# Reading a nanobody interface with a DUF2442 protein

The starting design is a nanobody (VHH) that rests its three binding loops, CDR1 to CDR3, and part of its framework against a bacterial DUF2442 domain-containing protein. All structures and binding outcomes here are computational estimates, and none has been measured.

Target sequence: MPGTITLEAEVTNISKHCFWLLLGNEELAVSFNDFPWFKNATVEQLTDIQWPSADHLYWPKLDIDLSVQSIRNPAAFPLVSKT

Starting nanobody: EVQLLESGGGEVQPGGSLRLSCAASGFTSSLASMHWYRQAPGKQREWVSTITKGGIIFYAESVKGRFTISRDNAKNTLYLQMSSLRAEDTAVYYCARDINEGDGWLVWGQGTLVTVKP

This is the structural model for those sequences.
Amino acid sequence: MPGTITLEAEVTNISKHCFWLLLGNEELAVSFNDFPWFKNATVEQLTDIQWPSADHLYWPKLDIDLSVQSIRNPAAFPLVSKT
Amino acid sequence: EVQLLESGGGEVQPGGSLRLSCAASGFTSSLASMHWYRQAPGKQREWVSTITKGGIIFYAESVKGRFTISRDNAKNTLYLQMSSLRAEDTAVYYCARDINEGDGWLVWGQGTLVTVKP
């Protein structure tokens, strides 16, 4: 039974505009507009994903770290600079 | 205080080359993903290139083959070597760095202007 017995991250769909993650029972869209470095990834690179902690995703073949909170609410994480 | 400071912008003719630098200071972690973005007048900010903490490199399709991103970890400096410049490369170029690995927050520099004269 998919989704109910695993607490693992899985890439479930890929489209021109985004890819979808299943994190436990939650589905999230990762927009290529917000995270453009994913757009030219191969399927092998993109689907090889780890979920080492509740808010942390890692793609070992891309060496990309991403917070789950930033995917859920990308507009809610304004950039802070103290230049 | 965390800071990013871009330099190396200027005017060039089409087909010319420039090297941009971005000096990073004040960060508690020595390694994070770093990025170049650009913004032309009247346009939205456009991603150009990324180098990850482990040195994996990505380019926007519009610059692939013409631009090279690199970093010198000992100097905490990010570079963008631009060649075969075109008029559409005219923009303010911004360096950006992840504040904490993977949390989705970026620190931005002030930008450096690149003008490719027709």

Numbering runs sequentially along each chain, without an antibody scheme. The binder's His35, Trp47 and Phe58 gather around target Trp37. In CDR2, Thr52 and Gly54 hydrogen-bond to target Asp63, while Lys53 forms salt bridges with target Asp63 and Asp65. CDR3 bonds to the backbone of target Ser67 through Gly102 and lays Trp105 against the target loop containing Phe77.

Each candidate is made from the best design so far, the incumbent, and compared with it.

## Asp103 to Gln

What follows from removing this CDR3 charge? The mutation is predicted to be tolerated, and the incumbent stays. Asp103 only grazes target Ser67 and Phe77, and glutamine is similarly peripheral beside target Asp55 and Ser67. Binder Leu106 picks up contact with target Pro78, to no evident benefit.

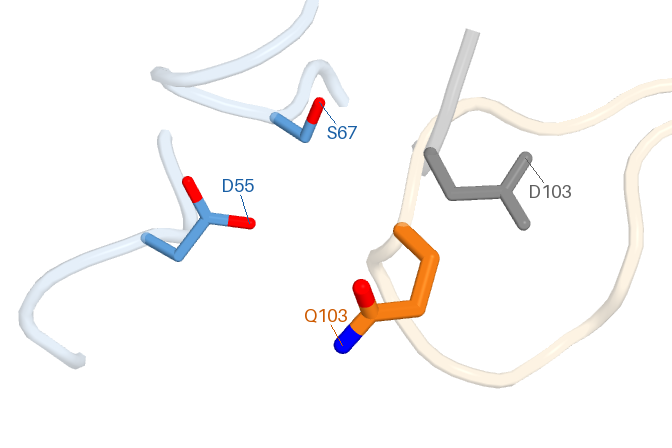
Asp103 to Gln, with the old side chain in gray, the new one in orange, and target Asp55 and Ser67 in blue. Throughout, dashed lines are the polar contacts of just the one model drawn; some don't hold up in repeat predictions, and the text doesn't count them.

## Lys53 to Ile

How does a hydrophobic residue fare in place of this CDR2 lysine? It brings a large predicted loss. Isoleucine cannot reproduce the salt bridges to target Asp63 and Asp65, and the candidate has no reliable modelled placement. A branched, nonpolar group probably suits this acidic patch poorly.

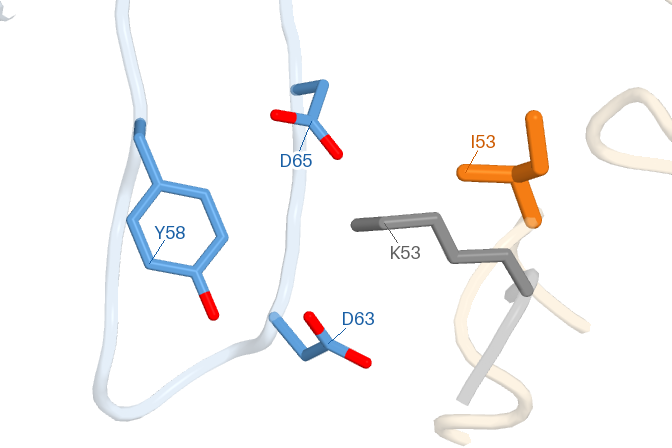
Lys53 to Ile, with target Tyr58, Asp63 and Asp65.

## Gly102 to Tyr

What happens when this CDR3 glycine acquires a ring? The candidate is predicted to bind better and becomes the incumbent. Tyrosine keeps the backbone hydrogen bond to target Ser67 and adds packing against target His56 and Asp65, apparently covering surface that glycine leaves unused. Binder Asp103 and Trp105 also begin to engage target Ser70.

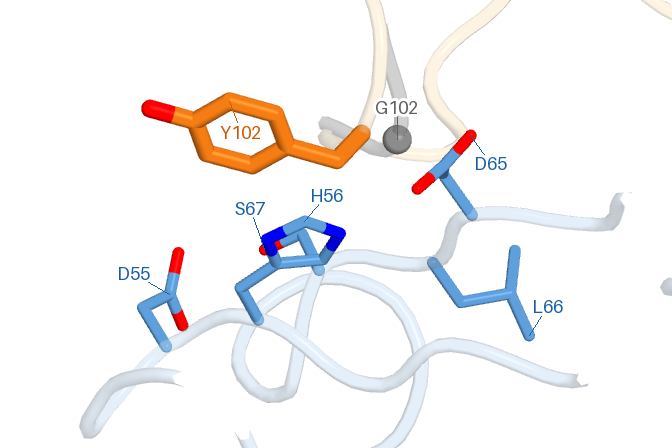
Gly102 to Tyr, with target His56, Asp65 and Ser67 among its neighbours.

## Ile56 to Phe

Does a larger hydrophobic residue matter at this CDR2 position? Predicted binding is about the same, so Ile56 stays. Phenylalanine extends the contact from target Asp63 to Leu62, but binder Phe58 loses touch with target Ile64. The changes may cancel.

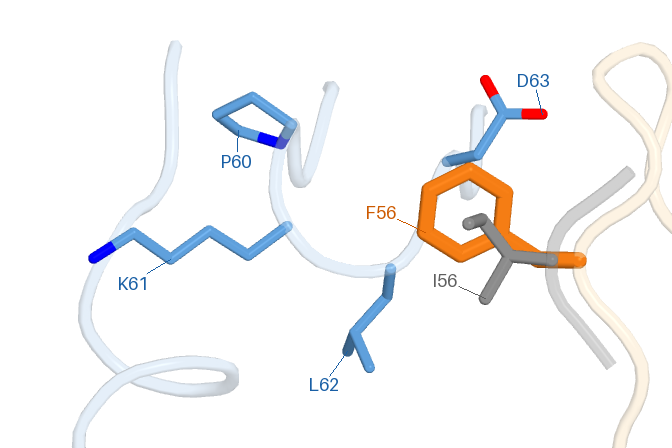
Ile56 to Phe, beside target Pro60 through Asp63.

## Lys53 to Arg, Asp98 to Gly and Tyr102 to Trp

What comes of enlarging two side chains and removing a third? The combination is predicted to be damaging. Arg53 bridges to target Asp65 but not Asp63, and Trp102 gives up tyrosine's contacts with target His56, Asp65 and Ser67. Position 98 has no lasting contact either way. The binder also shifts, and no single mutation can be blamed.

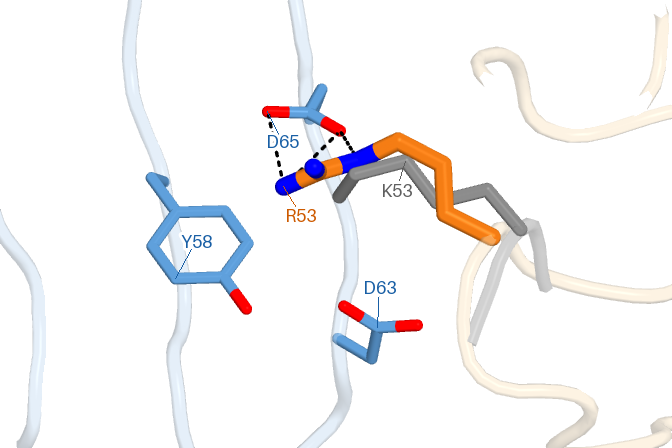
Lys53 to Arg, with target Tyr58, Asp63 and Asp65.

## Gly104 to Ile

How does the interface respond to bulk at this CDR3 glycine? The candidate is predicted to bind worse. Isoleucine presses against target Phe35, Leu66 and Ser70, which glycine only brushes, but binder Asp103 and Trp105 lose their hold on Ser70. The added bulk seems to come at its neighbours' expense.

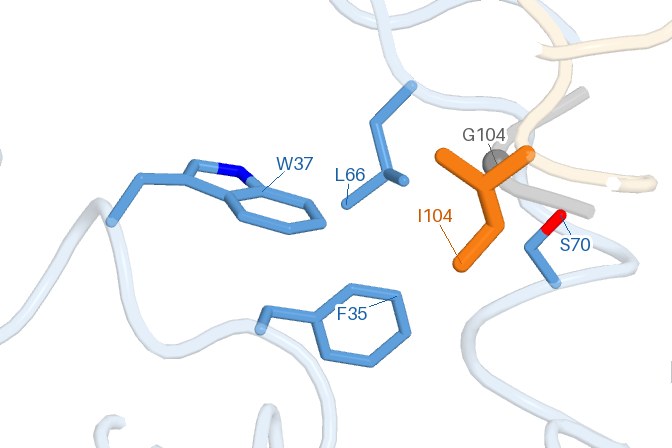
Gly104 to Ile, amid target Phe35, Trp37, Leu66 and Ser70.

## Ser33 to Lys

What does a long, positive side chain do in CDR1? It yields a predicted gain and is carried forward. Serine has no persistent contact, whereas lysine lies against target Trp37 and hydrogen-bonds to the backbone of target Asp65, roles suited to its hydrocarbon stem and amino tip. This apparently outweighs losing the binder's Lys53 salt bridge to target Asp63 and its Asp103 bond to target Ser70.

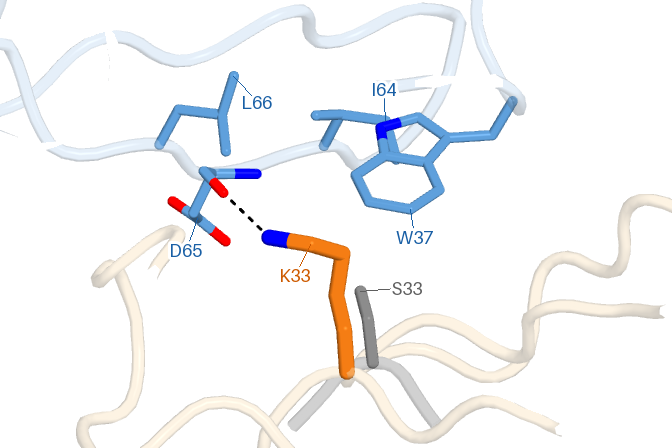
Ser33 to Lys, with target Trp37, Ile64, Asp65 and Leu66.

## His35 to Ile, Thr50 to Met and Thr52 to Lys

What if these three polar residues change together? Predicted binding is far worse. In the incumbent, His35 and Thr50 touch target Trp37, and Thr52 hydrogen-bonds to target Asp63. The candidate cannot be placed with confidence, so its contacts and each mutation's share of the damage are unknown.

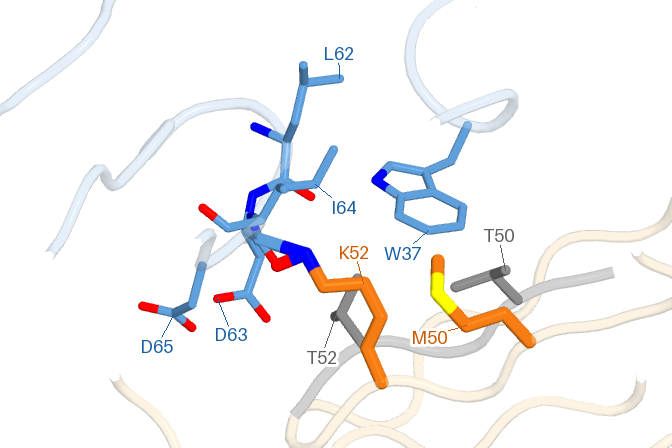
Thr52 to Lys and Thr50 to Met, with target Trp37 and Leu62 through Asp65.

## Thr52 to Asn, Lys53 to Ser and Phe58 to Met

How does CDR2 take this combination? It is predicted to be severely damaging, and no dependable arrangement emerges. It replaces the threonine bonded to target Asp63 and the ring that meets target Trp37, Leu62 and Ile64, along with a lysine now only lightly engaged. Their separate effects cannot be read from this candidate.

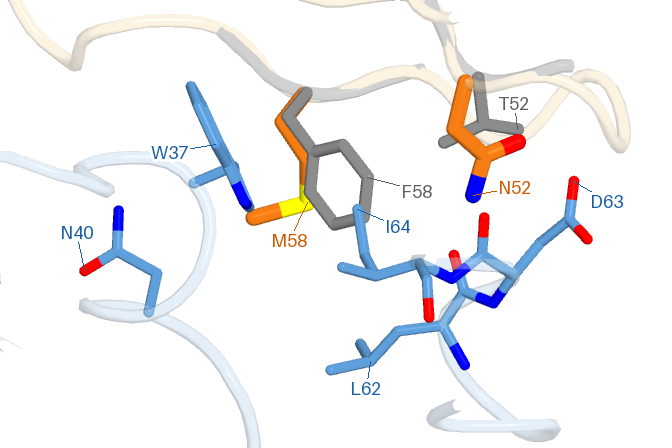
Phe58 to Met and Thr52 to Asn, laid onto the incumbent's pose near target Trp37, Leu62, Asp63 and Ile64.

## Phe58 to Tyr

What is a hydroxyl worth on this ring? The mutation is predicted to be neutral, and Phe58 remains. Tyrosine preserves packing with target Trp37 and Leu62 and hydrogen-bonds to the Leu62 backbone, but loses target Ile64. That looks like an even trade.

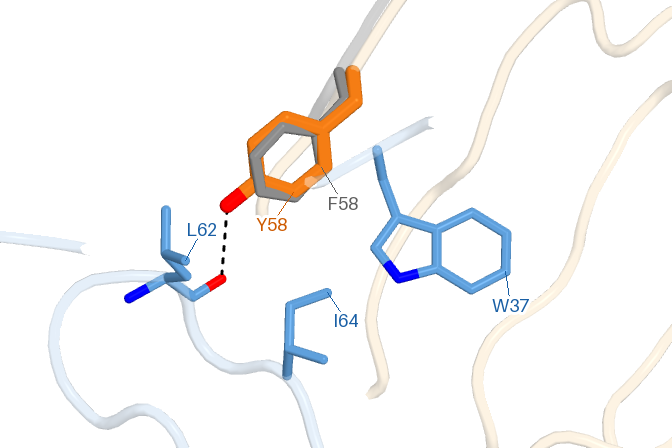
Phe58 to Tyr, with target Trp37, Leu62 and Ile64.

## Ile57 to Leu

Does moving a side-chain branch in CDR2 make a difference? The swap is predicted to be tolerated, leaving the incumbent in place. Neither residue makes sustained contact with the target, which plausibly explains the indifference.

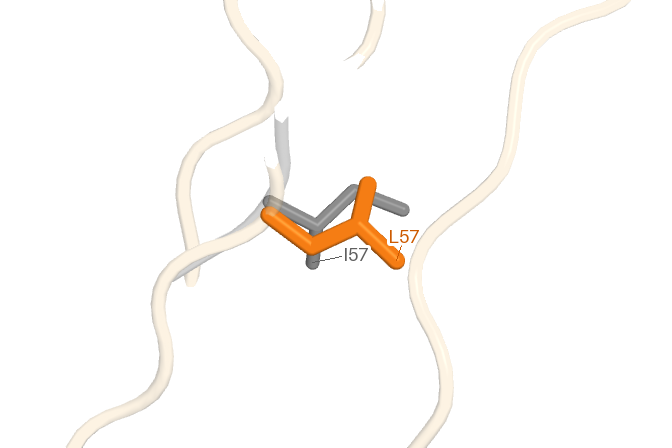
Ile57 to Leu, with no target residue close enough to draw.

## Ile56 to Val, Gly104 to Ala and Leu106 to Phe

What results from resizing these nonpolar residues? Together the mutations are predicted to be advantageous, and all three enter the incumbent. Val56 keeps the contact with target Asp63. Ala104 exchanges glycine's backbone bond to target Ser70 for packing against target Phe35 and Trp37. Phe106 also reaches Trp37, whereas leucine skims target Phe77 through Leu79.

Fuller burial of Trp37 may explain the gain, although no mutation earns individual credit. It comes despite binder Glu101 and Asp103 now lying near like charges, target Asp65 and Asp55 respectively.

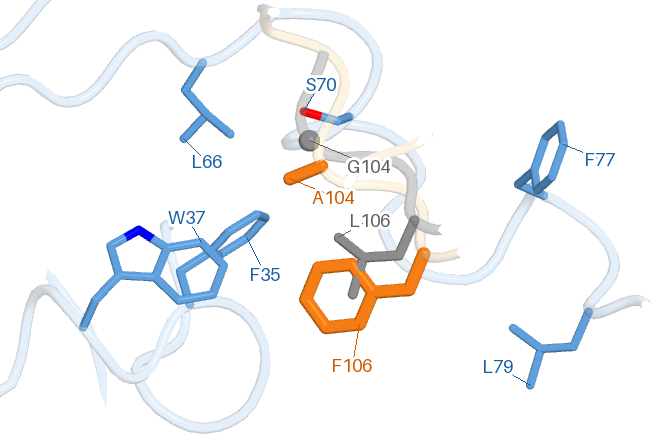
Gly104 to Ala and Leu106 to Phe, with target residues including Phe35, Trp37, Ser70 and Phe77.

## Phe58 to Arg, Ile99 to Pro and Asp103 to Glu

How does this set, spanning CDR2 and CDR3, compare? The predicted loss is large, with no trustworthy binding geometry. In the incumbent, Phe58 meets target Trp37, Leu62 and Ile64, Ile99 touches target Phe77, and Asp103 hydrogen-bonds to target Ser67. A charge in the hydrophobic patch or a proline constraining CDR3 could be responsible, but neither is isolated.

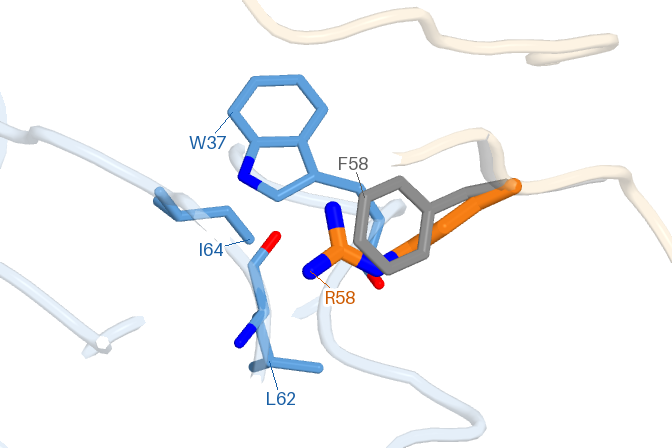
Phe58 to Arg, laid onto the incumbent's pose beside target Trp37, Leu62 and Ile64.

## Trp105 to Phe

What does a smaller aromatic residue do here in CDR3? It is predicted to bind worse. Tryptophan spans target Gln69, Ser70 and Phe77 and hydrogen-bonds to the backbone of target Asn73. Phenylalanine retains only Ser70 and Phe77, suggesting that the indole's breadth and its NH donor are useful.

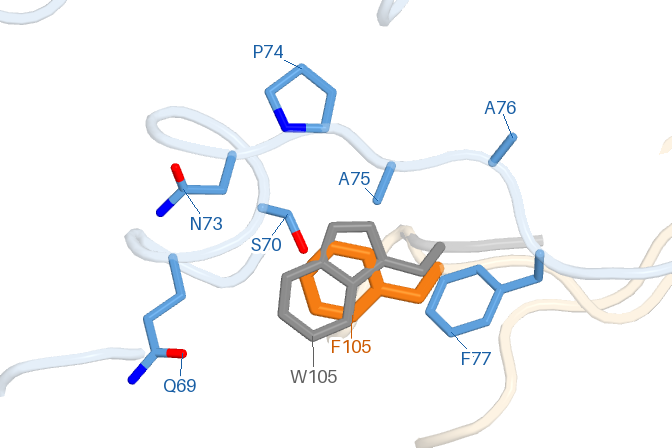
Trp105 to Phe, with target residues including Gln69, Ser70, Asn73 and Phe77.

## Thr52 to Asn

How does this polar exchange fare on its own? It is predicted to be highly damaging. Threonine nestles against target Asp63 and hydrogen-bonds to it, while the asparagine candidate finds no convincing placement. An amide can also donate hydrogen bonds, so the difficulty probably lies in its length or shape.

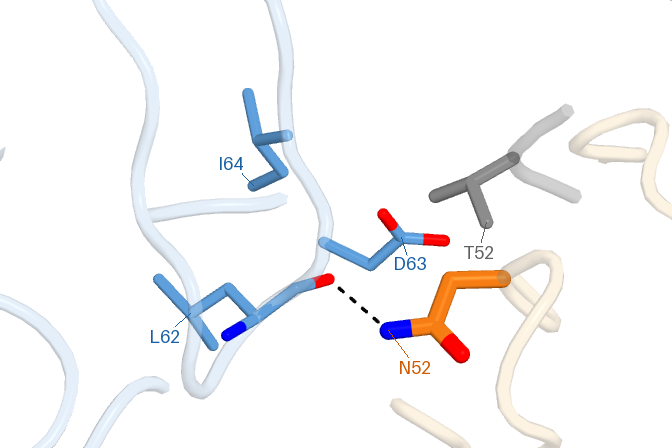
Thr52 to Asn, with target Leu62, Asp63 and Ile64.

## Lys53 to Asn

What if this lysine becomes neutral but stays polar? Predicted binding hardly changes, and Lys53 is retained. The salt bridge to target Asp65 gives way to a glancing contact with target Asp63. Charge thus seems dispensable in this incumbent, and the earlier isoleucine result may reflect nonpolar bulk or the different surrounding sequence.

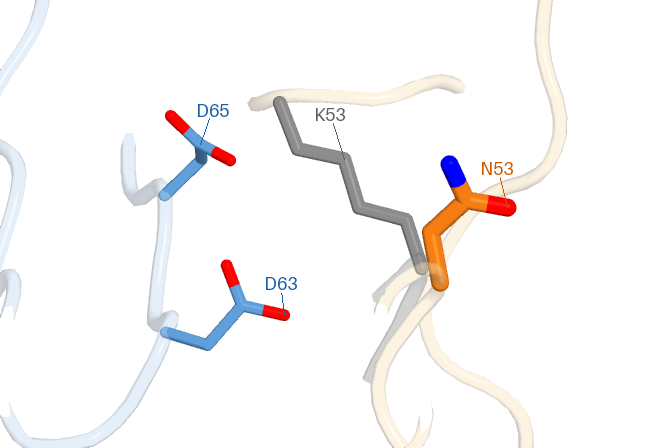
Lys53 to Asn, with target Asp63 and Asp65.

## Ile99 to Thr

What is the effect of a smaller, polar residue at this CDR3 position? The candidate is predicted to bind far worse. Contact with target Phe77 disappears and the binder shifts, taking its Lys33 and Thr50 off target Trp37. Isoleucine may therefore help set the orientation of the wider interface.

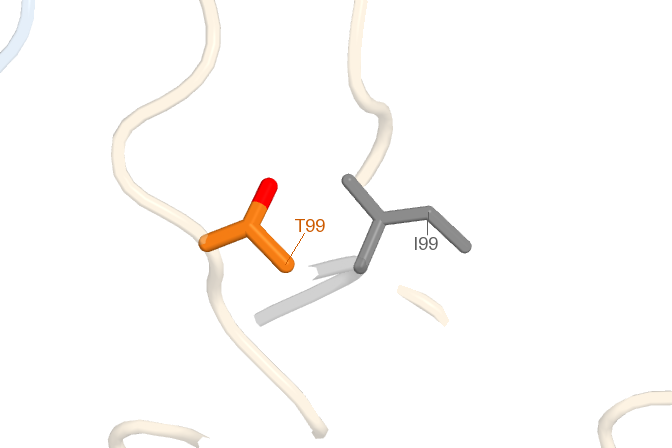
Ile99 to Thr, with the old binder laid onto the new pose and no target residue close enough to draw.

## Thr52 to Ser

What happens when threonine loses its methyl group? The result is a predicted loss, milder than with asparagine. Serine keeps the hydrogen bond and packing with target Asp63, so the local contacts do not explain it. Farther away, binder Ala104 loses target Trp37, hinting at a change in seating.

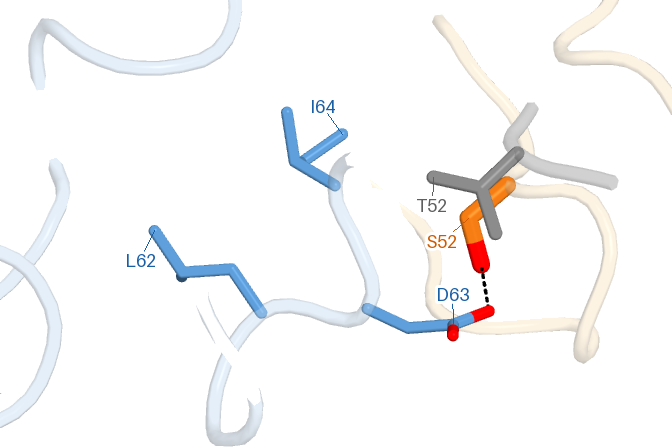
Thr52 to Ser, with target Leu62, Asp63 and Ile64.

## What this target wants from a binder

The best design carries Ser33 to Lys, Ile56 to Val, Gly102 to Tyr, Gly104 to Ala and Leu106 to Phe. It is predicted to bind far better than the start, with a confidently modelled interface.

Final nanobody: EVQLLESGGGEVQPGGSLRLSCAASGFTSSLAKMHWYRQAPGKQREWVSTITKGGVIFYAESVKGRFTISRDNAKNTLYLQMSSLRAEDTAVYYCARDINEYDAWFVWGQGTLVTVKP

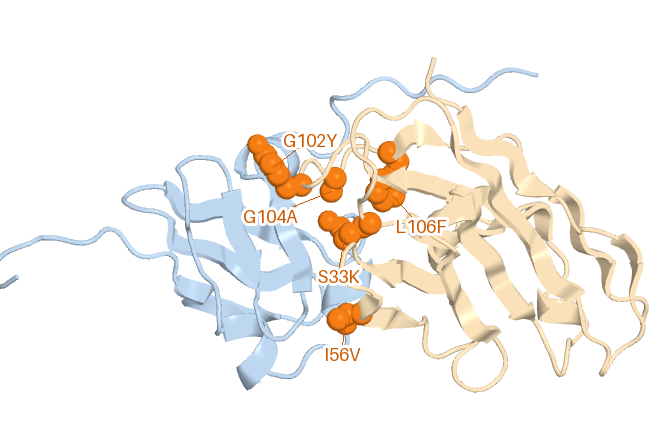
The whole final complex, with the target in pale blue, the binder in pale orange, and side chains that differ from the start as orange spheres.

The predictions favor enclosing target Trp37, here with binder Lys33, His35, Trp47, Thr50, Phe58, Ala104 and Phe106. Position 33 benefits from a long side chain with a donor tip, position 58 accepts phenylalanine or tyrosine, and position 104 appears best kept small.

Along the target strand from Asp63 to Ser67, they favor threonine at binder position 52, a polar residue such as lysine or asparagine at 53, and tyrosine at 102. Near target Phe77, they favor hydrophobic Ile99 and the full indole of Trp105. Binder positions 56, 57 and 103 allow some variation.

The mutations to avoid, on these predictions, are even conservative replacements of Thr52, isoleucine at 53 or 104, a small polar residue at 99, and a smaller ring at 105. Added contacts appear to help only when they outweigh what they displace elsewhere.